Engineer: The target is a DUF3783 domain-containing protein from Ruminococcus.

Target sequence: MKARLSAPVPKLAVGVNVLPEKAAAVEEAMSDVGGKYTAAVNDCGADSVGYVCGLPGYTENESRTEVTEELLIFSGLDGRELNKAVTILRSKGCDIPLKAMVTPHNRDWTVSALAGELAREHEYMTSRGKRDGNG

Starting binder: MEGVDKEYFLKKLGESPDDDHFPFVDRIIEVIRELAEETGVDIEEVVDKAVEALREYREKYGDEYISMSLFRSFLSNYLQ

Computed backbone of the complex, before any changes:
């Protein structure tokens, strides 16, 4: 017996501070996998990841907190669709380092918390890459 | 989930447990444990697939950053 299919979660990529050229590339990548792209307001830092991704049960936060990072959040894609979308972005030269997928763990986080986590991971991975080069 | 620890995963990956990547590895271990429980796949096999996924990623993309939430989705494909 199959697991119960979840309620339709829209196939979506949400961008914060994404430049227009990159947004166009993301729209094309998402269209290829049957999804859409939405730009979030850059003062969405206190909003939950679930809210900006349009997940049910989330509401807008009254606080306006600026997000300064360029950020891309994927929602509703399976692993194959996600890999295809990211591959298309790479083929178009669209470099948005801070990318995340909505998970049951992070959907309750604020967008600012997600951005901070991704920035820390990115910094850690970049520092580690230099050290791996030396052994 | 006692069959997987940081040293076991790092040994399979060829990394030192004393490296300053400790917090990142802890998150990978959590992903491995979650997927093993969800899929019923033996946890040592999930570790092997995670190592394989990381090696393939590095071969194709080098040191390009991937977030843990993206990696989780990527690893799920290896468990098909």
């Amino acid at each position: 017996m199959k697991a119960r299919l979840s309620a339709p979660v829209p196939k979506l990529a949400v961008g914060v501070n994404v430049l227009p050229e990159k947004a166009a590339a993301v729209e094309e990548a998402m269209s290829d996998v049957g999804g859409k792209y939405t730009a979030a307001v850059n003062d969405c830092g206190a909003d939950s990841v679930g809210y900006v991704c349009g997940l049910p049960g989330y509401t807008e936060n009254e606080s306006r907190t600026e997000v300064t990072e360029e950020l891309l959040i994927f929602s509703g894609l399976d692993g194959r669709e996600l890999n295809k979308a990211v591959t298309i972005l790479r083929s178009k030269g669209c470099d948005i380092p801070l990318k995340a997928m909505v998970t049951p763990h992070n959907r309750d986080w604020t967008v600012s918390a997600l951005a901070g986590e991704l920035a820390r991971e990115h910094e850690y991975m970049t520092s580690r890459g230099k050290r791996d080069g030396n052994g | 989930m006692e069959g997987v620890d940081k040293e076991y995963f790092l040994k399979k990956l060829g990394e030192s447990p004393d490296d300053d990547h400790f917090p990142f590895v802890d998150r990978i271990i959590e992903v491995i444990r979650e997927l093993a429980e969800e899929t019923g796949v033996d946890i040592e096999e999930v570790v092997d697939k995670a190592v394989e996924a990381l090696r393939e990623y590095r071969e194709k993309y080098g040191d390009e950053y991937i977030s843990m939430s993206l990696f989780r989705s990527f690893l799920s494909n290896y468990l098909q």

Analyst: The structures and all effects on binding come from a model's predictions, not from experiments.

Engineer: The first step on the binder is E15Y+P23D+S67A. E15 has no steady contact, P23 rests against target Y124, and S67 hydrogen-bonds to the backbone of target K99. What happens?

Analyst: The variant is predicted to bind worse and cannot be placed reliably, so the start remains the reference, our best design so far. Alanine lacks serine's hydroxyl and aspartate puts charge beside an aromatic ring; either could contribute.

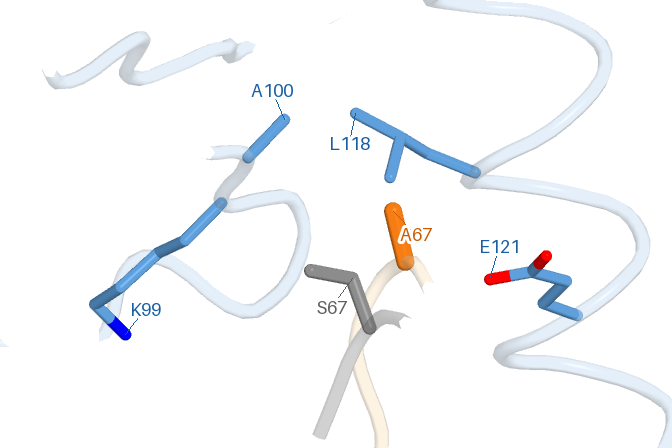
S67A near target K99 and A100, with the old side chain gray, the new one orange and target residues blue. These views use one predicted model apiece and draw its polar contacts as dashes; the text counts only contacts that most of the models share.

Engineer: And H21A+S69L? H21 lies against target R128, while S69 touches target M101 and hydrogen-bonds to its backbone.

Analyst: This is a poorer predicted binder, with an uncertain position on the target, and it is dropped. Leucine may crowd a spot suited to a small polar group, though losing histidine could also matter.

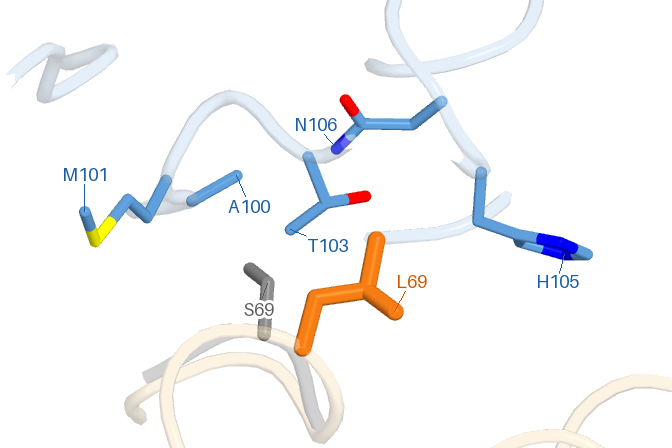
S69L beside target A100, M101 and T103.

Engineer: What about E64S+Y65L? E64 forms a salt bridge with target R90. Y65 nestles among target L98, E121, H122 and M125, hydrogen-bonding to E121.

Analyst: The predicted effect is negative, so the reference stays. No dependable arrangement emerges, but leucine may be a poor replacement for a broad, flat ring, and serine cannot form the salt bridge.

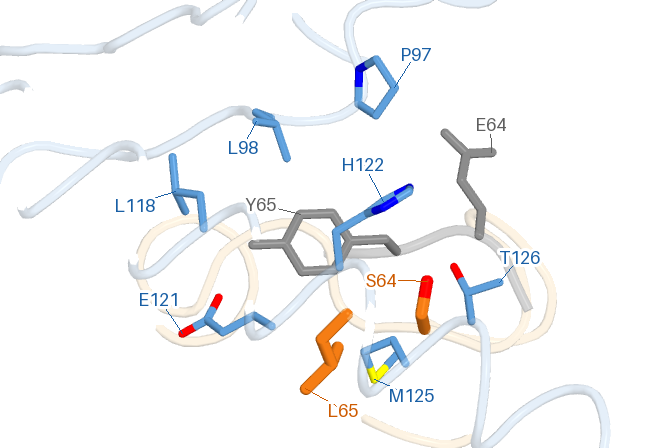
E64S+Y65L laid onto the reference's pose, near target L98, E121, H122 and M125.

Engineer: Next is D20V+Y65Q+N77T. D20 pairs with target R131, and its backbone hydrogen-bonds to target Y124. Y65 sits as before, and N77 touches target G79.

Analyst: These are predicted to weaken binding and are discarded. The binding geometry is again unresolved. Losing the ring at 65 is common to this step and the previous one, making it a suspect.

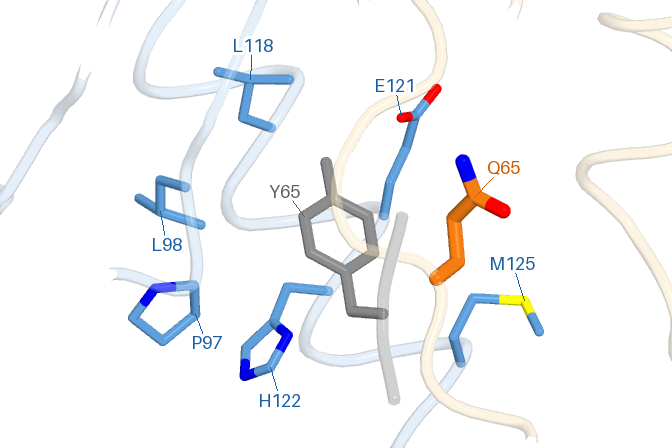
Y65Q among target L98, E121, H122 and M125.

Engineer: How does F24Y+R27K fare? Both are in the binder's second helix, where F24 meets target M125 and R27 forms salt bridges with target E117 and E121.

Analyst: It is a better predicted binder and becomes the reference. K27 keeps those salt bridges, Y24 contacts target E121 as well as M125, and binder F74 reaches target N83. Tyrosine's polar tip may suit this partly charged surface, although the substitutions aren't tested separately.

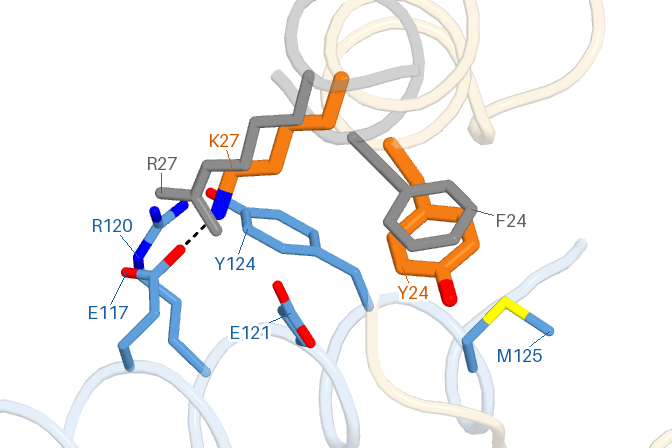
F24Y+R27K facing target E117, E121 and M125.

Engineer: Now Y61Q+L70M. Y61, in the third helix, leans on target R90. L70, in the fourth, sits against target L82, K99, A100 and M101.

Analyst: The pair is predicted to strengthen binding and is carried forward. Q61 touches target V86 and hydrogen-bonds to its backbone, while M70 keeps leucine's partners except M101. Binder E56 gains a hydrogen bond to target N83, binder E64 swaps target R90 for R128, and binder K27 loses target E121. Glutamine's amide and methionine's flexibility may allow a better seating.

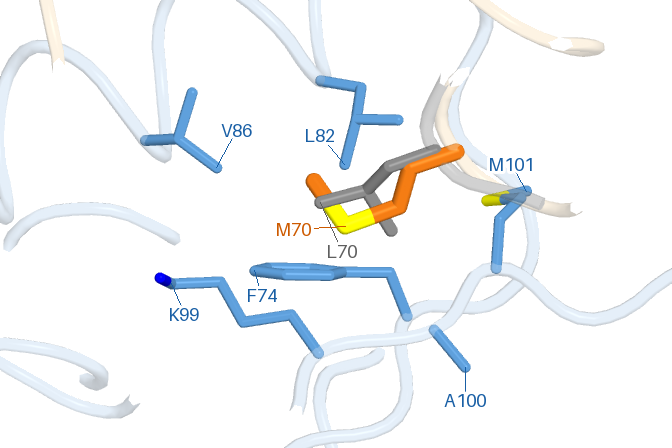
L70M near target L82, K99, A100 and M101.

Engineer: What of E15N+S69L? E15 now has a salt bridge to target R128, and S69 still hydrogen-bonds to the backbone of target M101.

Analyst: It is predicted to bind far worse, with no trustworthy placement, and is set aside. Both variants carrying S69L lose a defined pose, suggesting that this target strand favors a small hydrogen-bonding partner. Removing the charge at 15 could add to the loss.

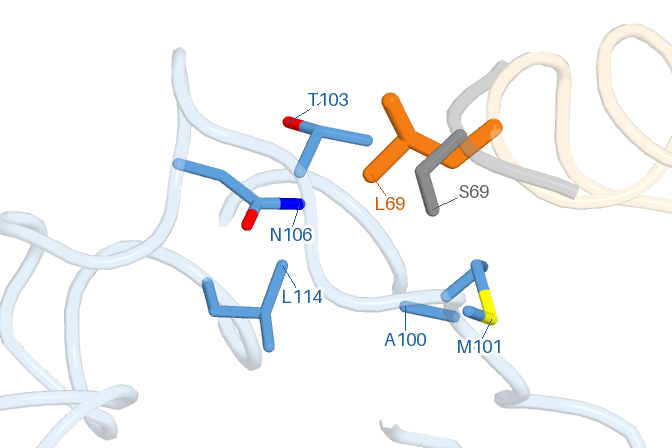
S69L next to target A100, M101 and T103.

Engineer: Then E64D+M70I? E64 pairs with target R128, and M70 lies against target L82, K99 and A100.

Analyst: Predicted binding is essentially unchanged, and we keep the reference. I70 has the same partners, while the shorter D64 gives up the salt bridge and merely grazes target M125. Position 70 seems to accept different aliphatic shapes, and that bridge looks dispensable.

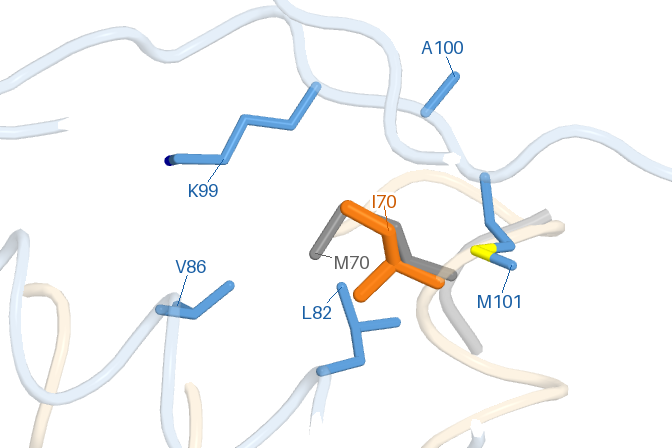
M70I against target L82, K99 and A100.

Engineer: Consider D20H+F74L+N77T. D20 only brushes target R128 and R131. In the fourth helix, F74 contacts target G79, L82 and N83, and N77 contacts target G79 and R80.

Analyst: The predicted effect is positive, giving a new reference. L74 keeps target L82 and N83, T77 keeps G79, and H20 skims Y124. Binder D19 and K27 gain salt bridges to target R128 and E121 respectively, although binder Q61 lets go of target V86. More compact side chains may fit this target helix better, but the credit can't be divided.

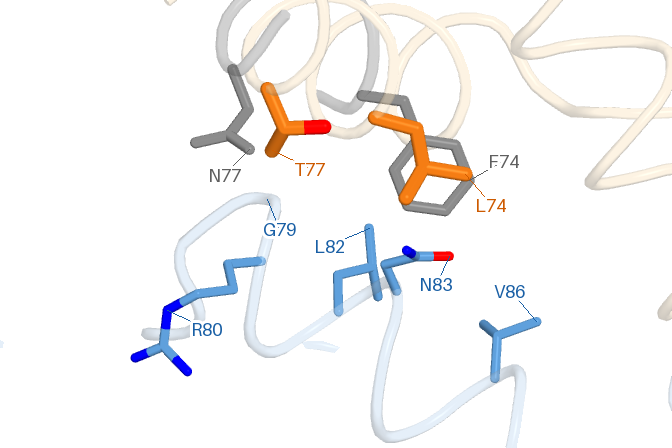
F74L+N77T along target G79, R80, L82 and N83.

Engineer: What does H21R+Y65F do? H21 has no steady contact at present. Y65 sits among target L118, E121, H122 and M125, with its hydrogen bond to E121.

Analyst: It makes a far poorer predicted binder and isn't kept. F65 stays in its site without the hydrogen bond, and R21 hardly reaches target G129. Binder K27 loses target E121, and binder K60 loses hydrogen bonds to target N83 and T87. These scattered losses may add up, but don't identify a responsible substitution.

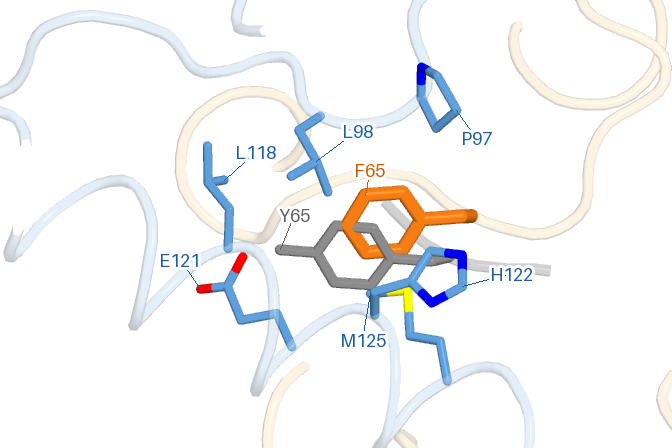
Y65F surrounded by target P97, L98, E121, H122 and M125.

Engineer: And E15F+Y24S+Y57F+E64D? Y24 covers target E121, Y124 and M125, and Y57 touches target V86. E15 currently has no lasting partner, and E64 brushes target M125 and R128.

Analyst: The set is predicted to weaken binding greatly, so the reference stands. F15 meets target R128, but S24 only grazes E121, and F57 and D64 make faint contact. Stripping the ring from position 24 is a plausible cause, since serine cannot cover that stretch of helix.

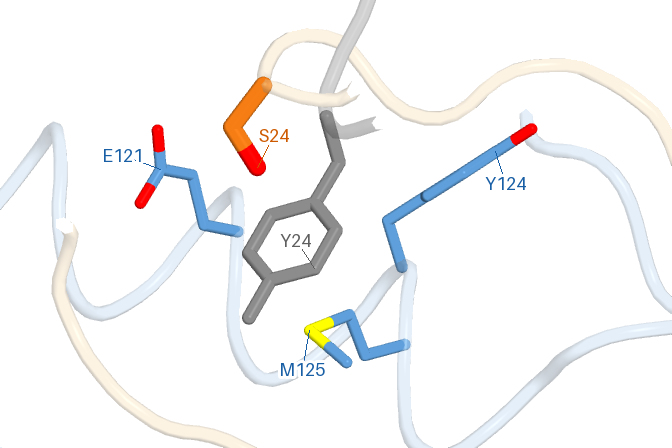
Y24S opposite target E121, Y124 and M125.

Engineer: Next comes E15K+E56I. E15 is without a steady partner, and E56 lightly touches target N83.

Analyst: The predicted effect is strongly negative, and both are dropped. K15 lies against target R128, bringing positive charges together, and I56 makes no steady contact. Repulsion is a likely contributor. Binder K27 also loses target E121, and binder K60 its hydrogen bond to target N83.

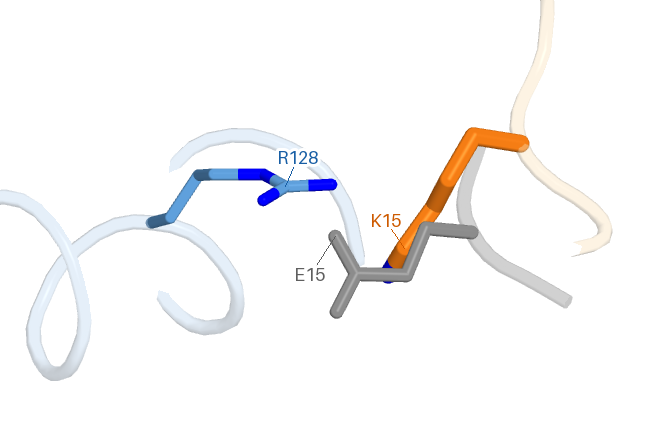
E15K beside target R128.

Engineer: How about H20F+K27A? H20 skims target Y124, and K27 forms salt bridges with target E117 and E121.

Analyst: This variant is predicted to bind much worse and is not retained. Neither new residue holds a steady contact. Alanine leaves the target's glutamates without their positive partner, probably the greater cost, since H20 touches so little.

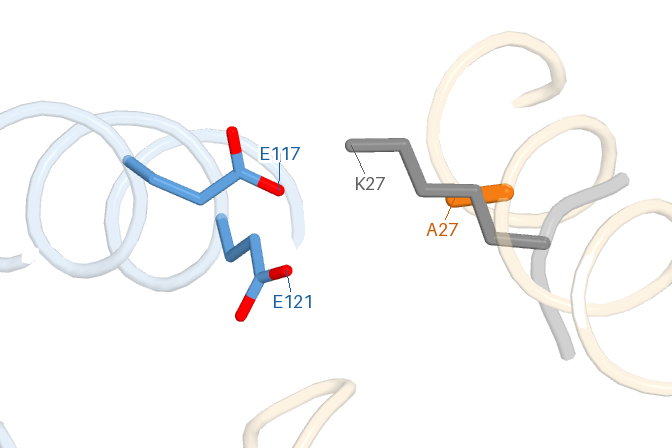
K27A across from target E117 and E121.

Engineer: What happens with G62Y+S67V, both in the loop before the fourth helix? G62 just reaches target R90, and S67 hydrogen-bonds to the backbone of target K99.

Analyst: It is a much poorer predicted binder, its placement is uncertain, and the reference holds. Valine, like alanine earlier, has no hydroxyl to offer the target backbone. Replacing a flexible glycine might also distort the loop.

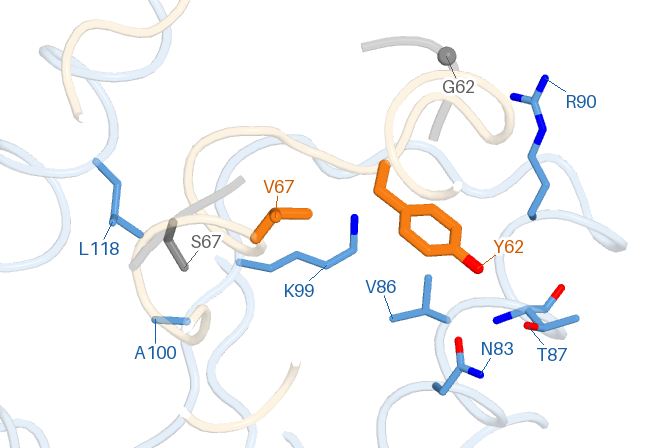
G62Y+S67V laid onto the reference's pose, near target V86, R90 and K99.

Engineer: Now Y65F+M68I+R72Y+S73T. Y65 occupies its site by target E121, H122 and M125. M68 and R72 have no steady contacts, and S73 brushes target D78, G79, L82 and M101.

Analyst: Together they are predicted to bind better and become the reference. F65 holds the site. I68 touches target E121 and hydrogen-bonds to it through its own backbone, Y72 lies along target T103, P104 and H105, and T73 settles against D78, L82 and M101. Binder E34 also gains a hydrogen bond to target H105. The broader interface probably helps, and the hydroxyl at 65 appears unnecessary here.

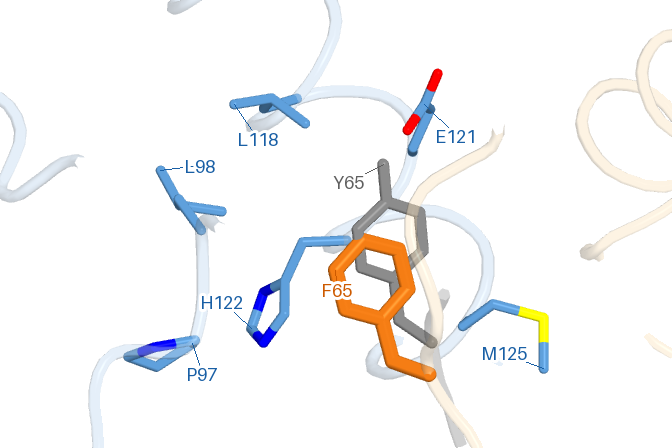
Y65F near target E121, H122 and M125.

Engineer: What about H21R+R58K? H21 now rests against target M125 and R128, and R58 grazes target M125.

Analyst: The predicted effect is about neutral, so the reference stays. R21 sits near the like-charged target R128, and K58 has no steady contact. Both H21R and Y65F have now been tolerated in other combinations, so their earlier loss seems to depend on context that the contacts don't explain.

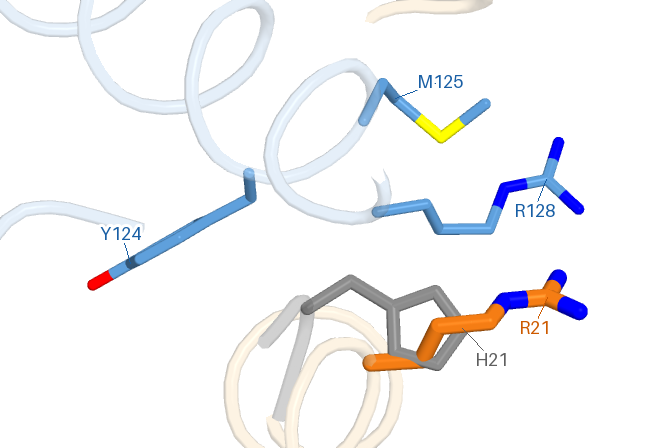
H21R near target Y124, M125 and R128.

Engineer: And S16P+Y57F? S16 has no steady target contact, and Y57 lightly touches target N83 and V86.

Analyst: It is predicted to bind about as well, and isn't adopted. P16 stays clear of the target and F57 skims target N83. Both positions seem peripheral enough to absorb these substitutions.

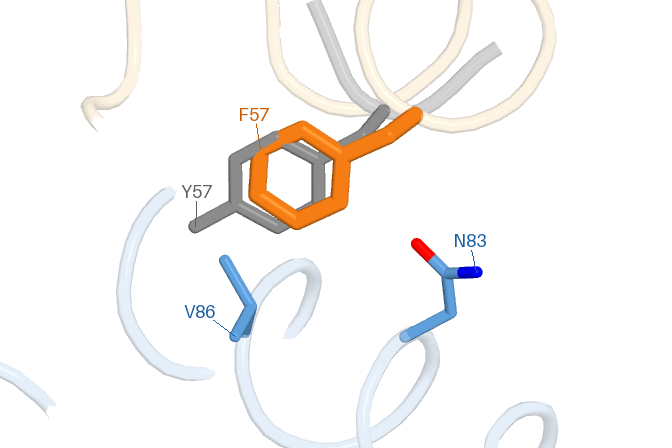
Y57F by target N83 and V86.

Engineer: What does T73A+T77G do? T73 contacts target D78, L82 and M101. T77 touches target G79 and hydrogen-bonds to its backbone.

Analyst: It is predicted to weaken binding sharply and is discarded. A73 keeps only target M101, while G77 loses the hydrogen bond and scarcely meets target G79. The threonines probably supply both bulk and polar anchoring, and glycine may also loosen the helix.

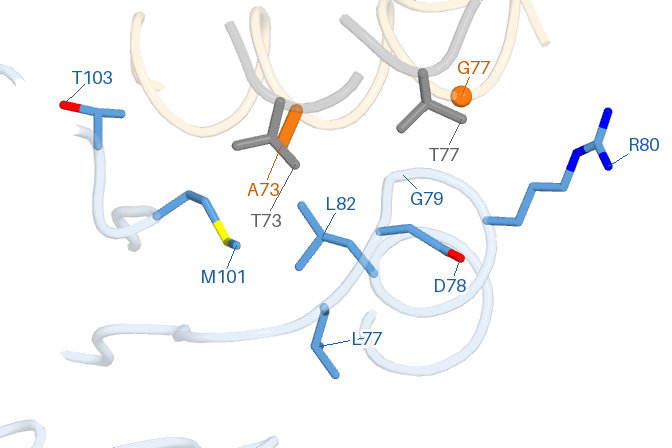
T73A+T77G facing target D78, G79, L82 and M101.

Engineer: Which design is best overall?

Analyst: The reference that combines F24Y+R27K, Y61Q+L70M, D20H+F74L+N77T and Y65F+M68I+R72Y+S73T. It is a far better predicted binder than the start, with a confidently modelled interface.

Final binder: MEGVDKEYFLKKLGESPDDHHFPYVDKIIEVIRELAEETGVDIEEVVDKAVEALREYREKQGDEFISISMFYTLLSTYLQ

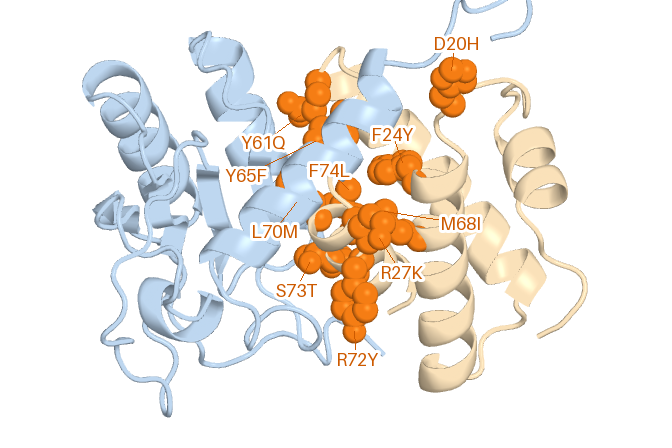
The final complex, with the target pale blue, the binder pale orange and side chains that differ from the start as orange spheres.

Engineer: So what does this target want from a binder?

Analyst: Along the target helix carrying E117, E121, H122, Y124 and M125, the predictions favor aromatic rings at binder positions 24 and 65 and a positive charge at 27. At target K99 and M101, they favor serines at binder 67 and 69 that hydrogen-bond to the backbone.

Around target G79 and L82, they favor aliphatic side chains at binder 70 and 74, with threonines at 73 and 77. Binder Q61 against target V86 and T87, I68 at target E121 and Y72 over target T103 to H105 extend the interface.

The predictions argue against removing those rings or the charge at 27, making the serines hydrophobic, shrinking the threonines, or putting lysine at binder 15 beside target R128. Since the substitutions come in groups, each single-position preference remains an inference.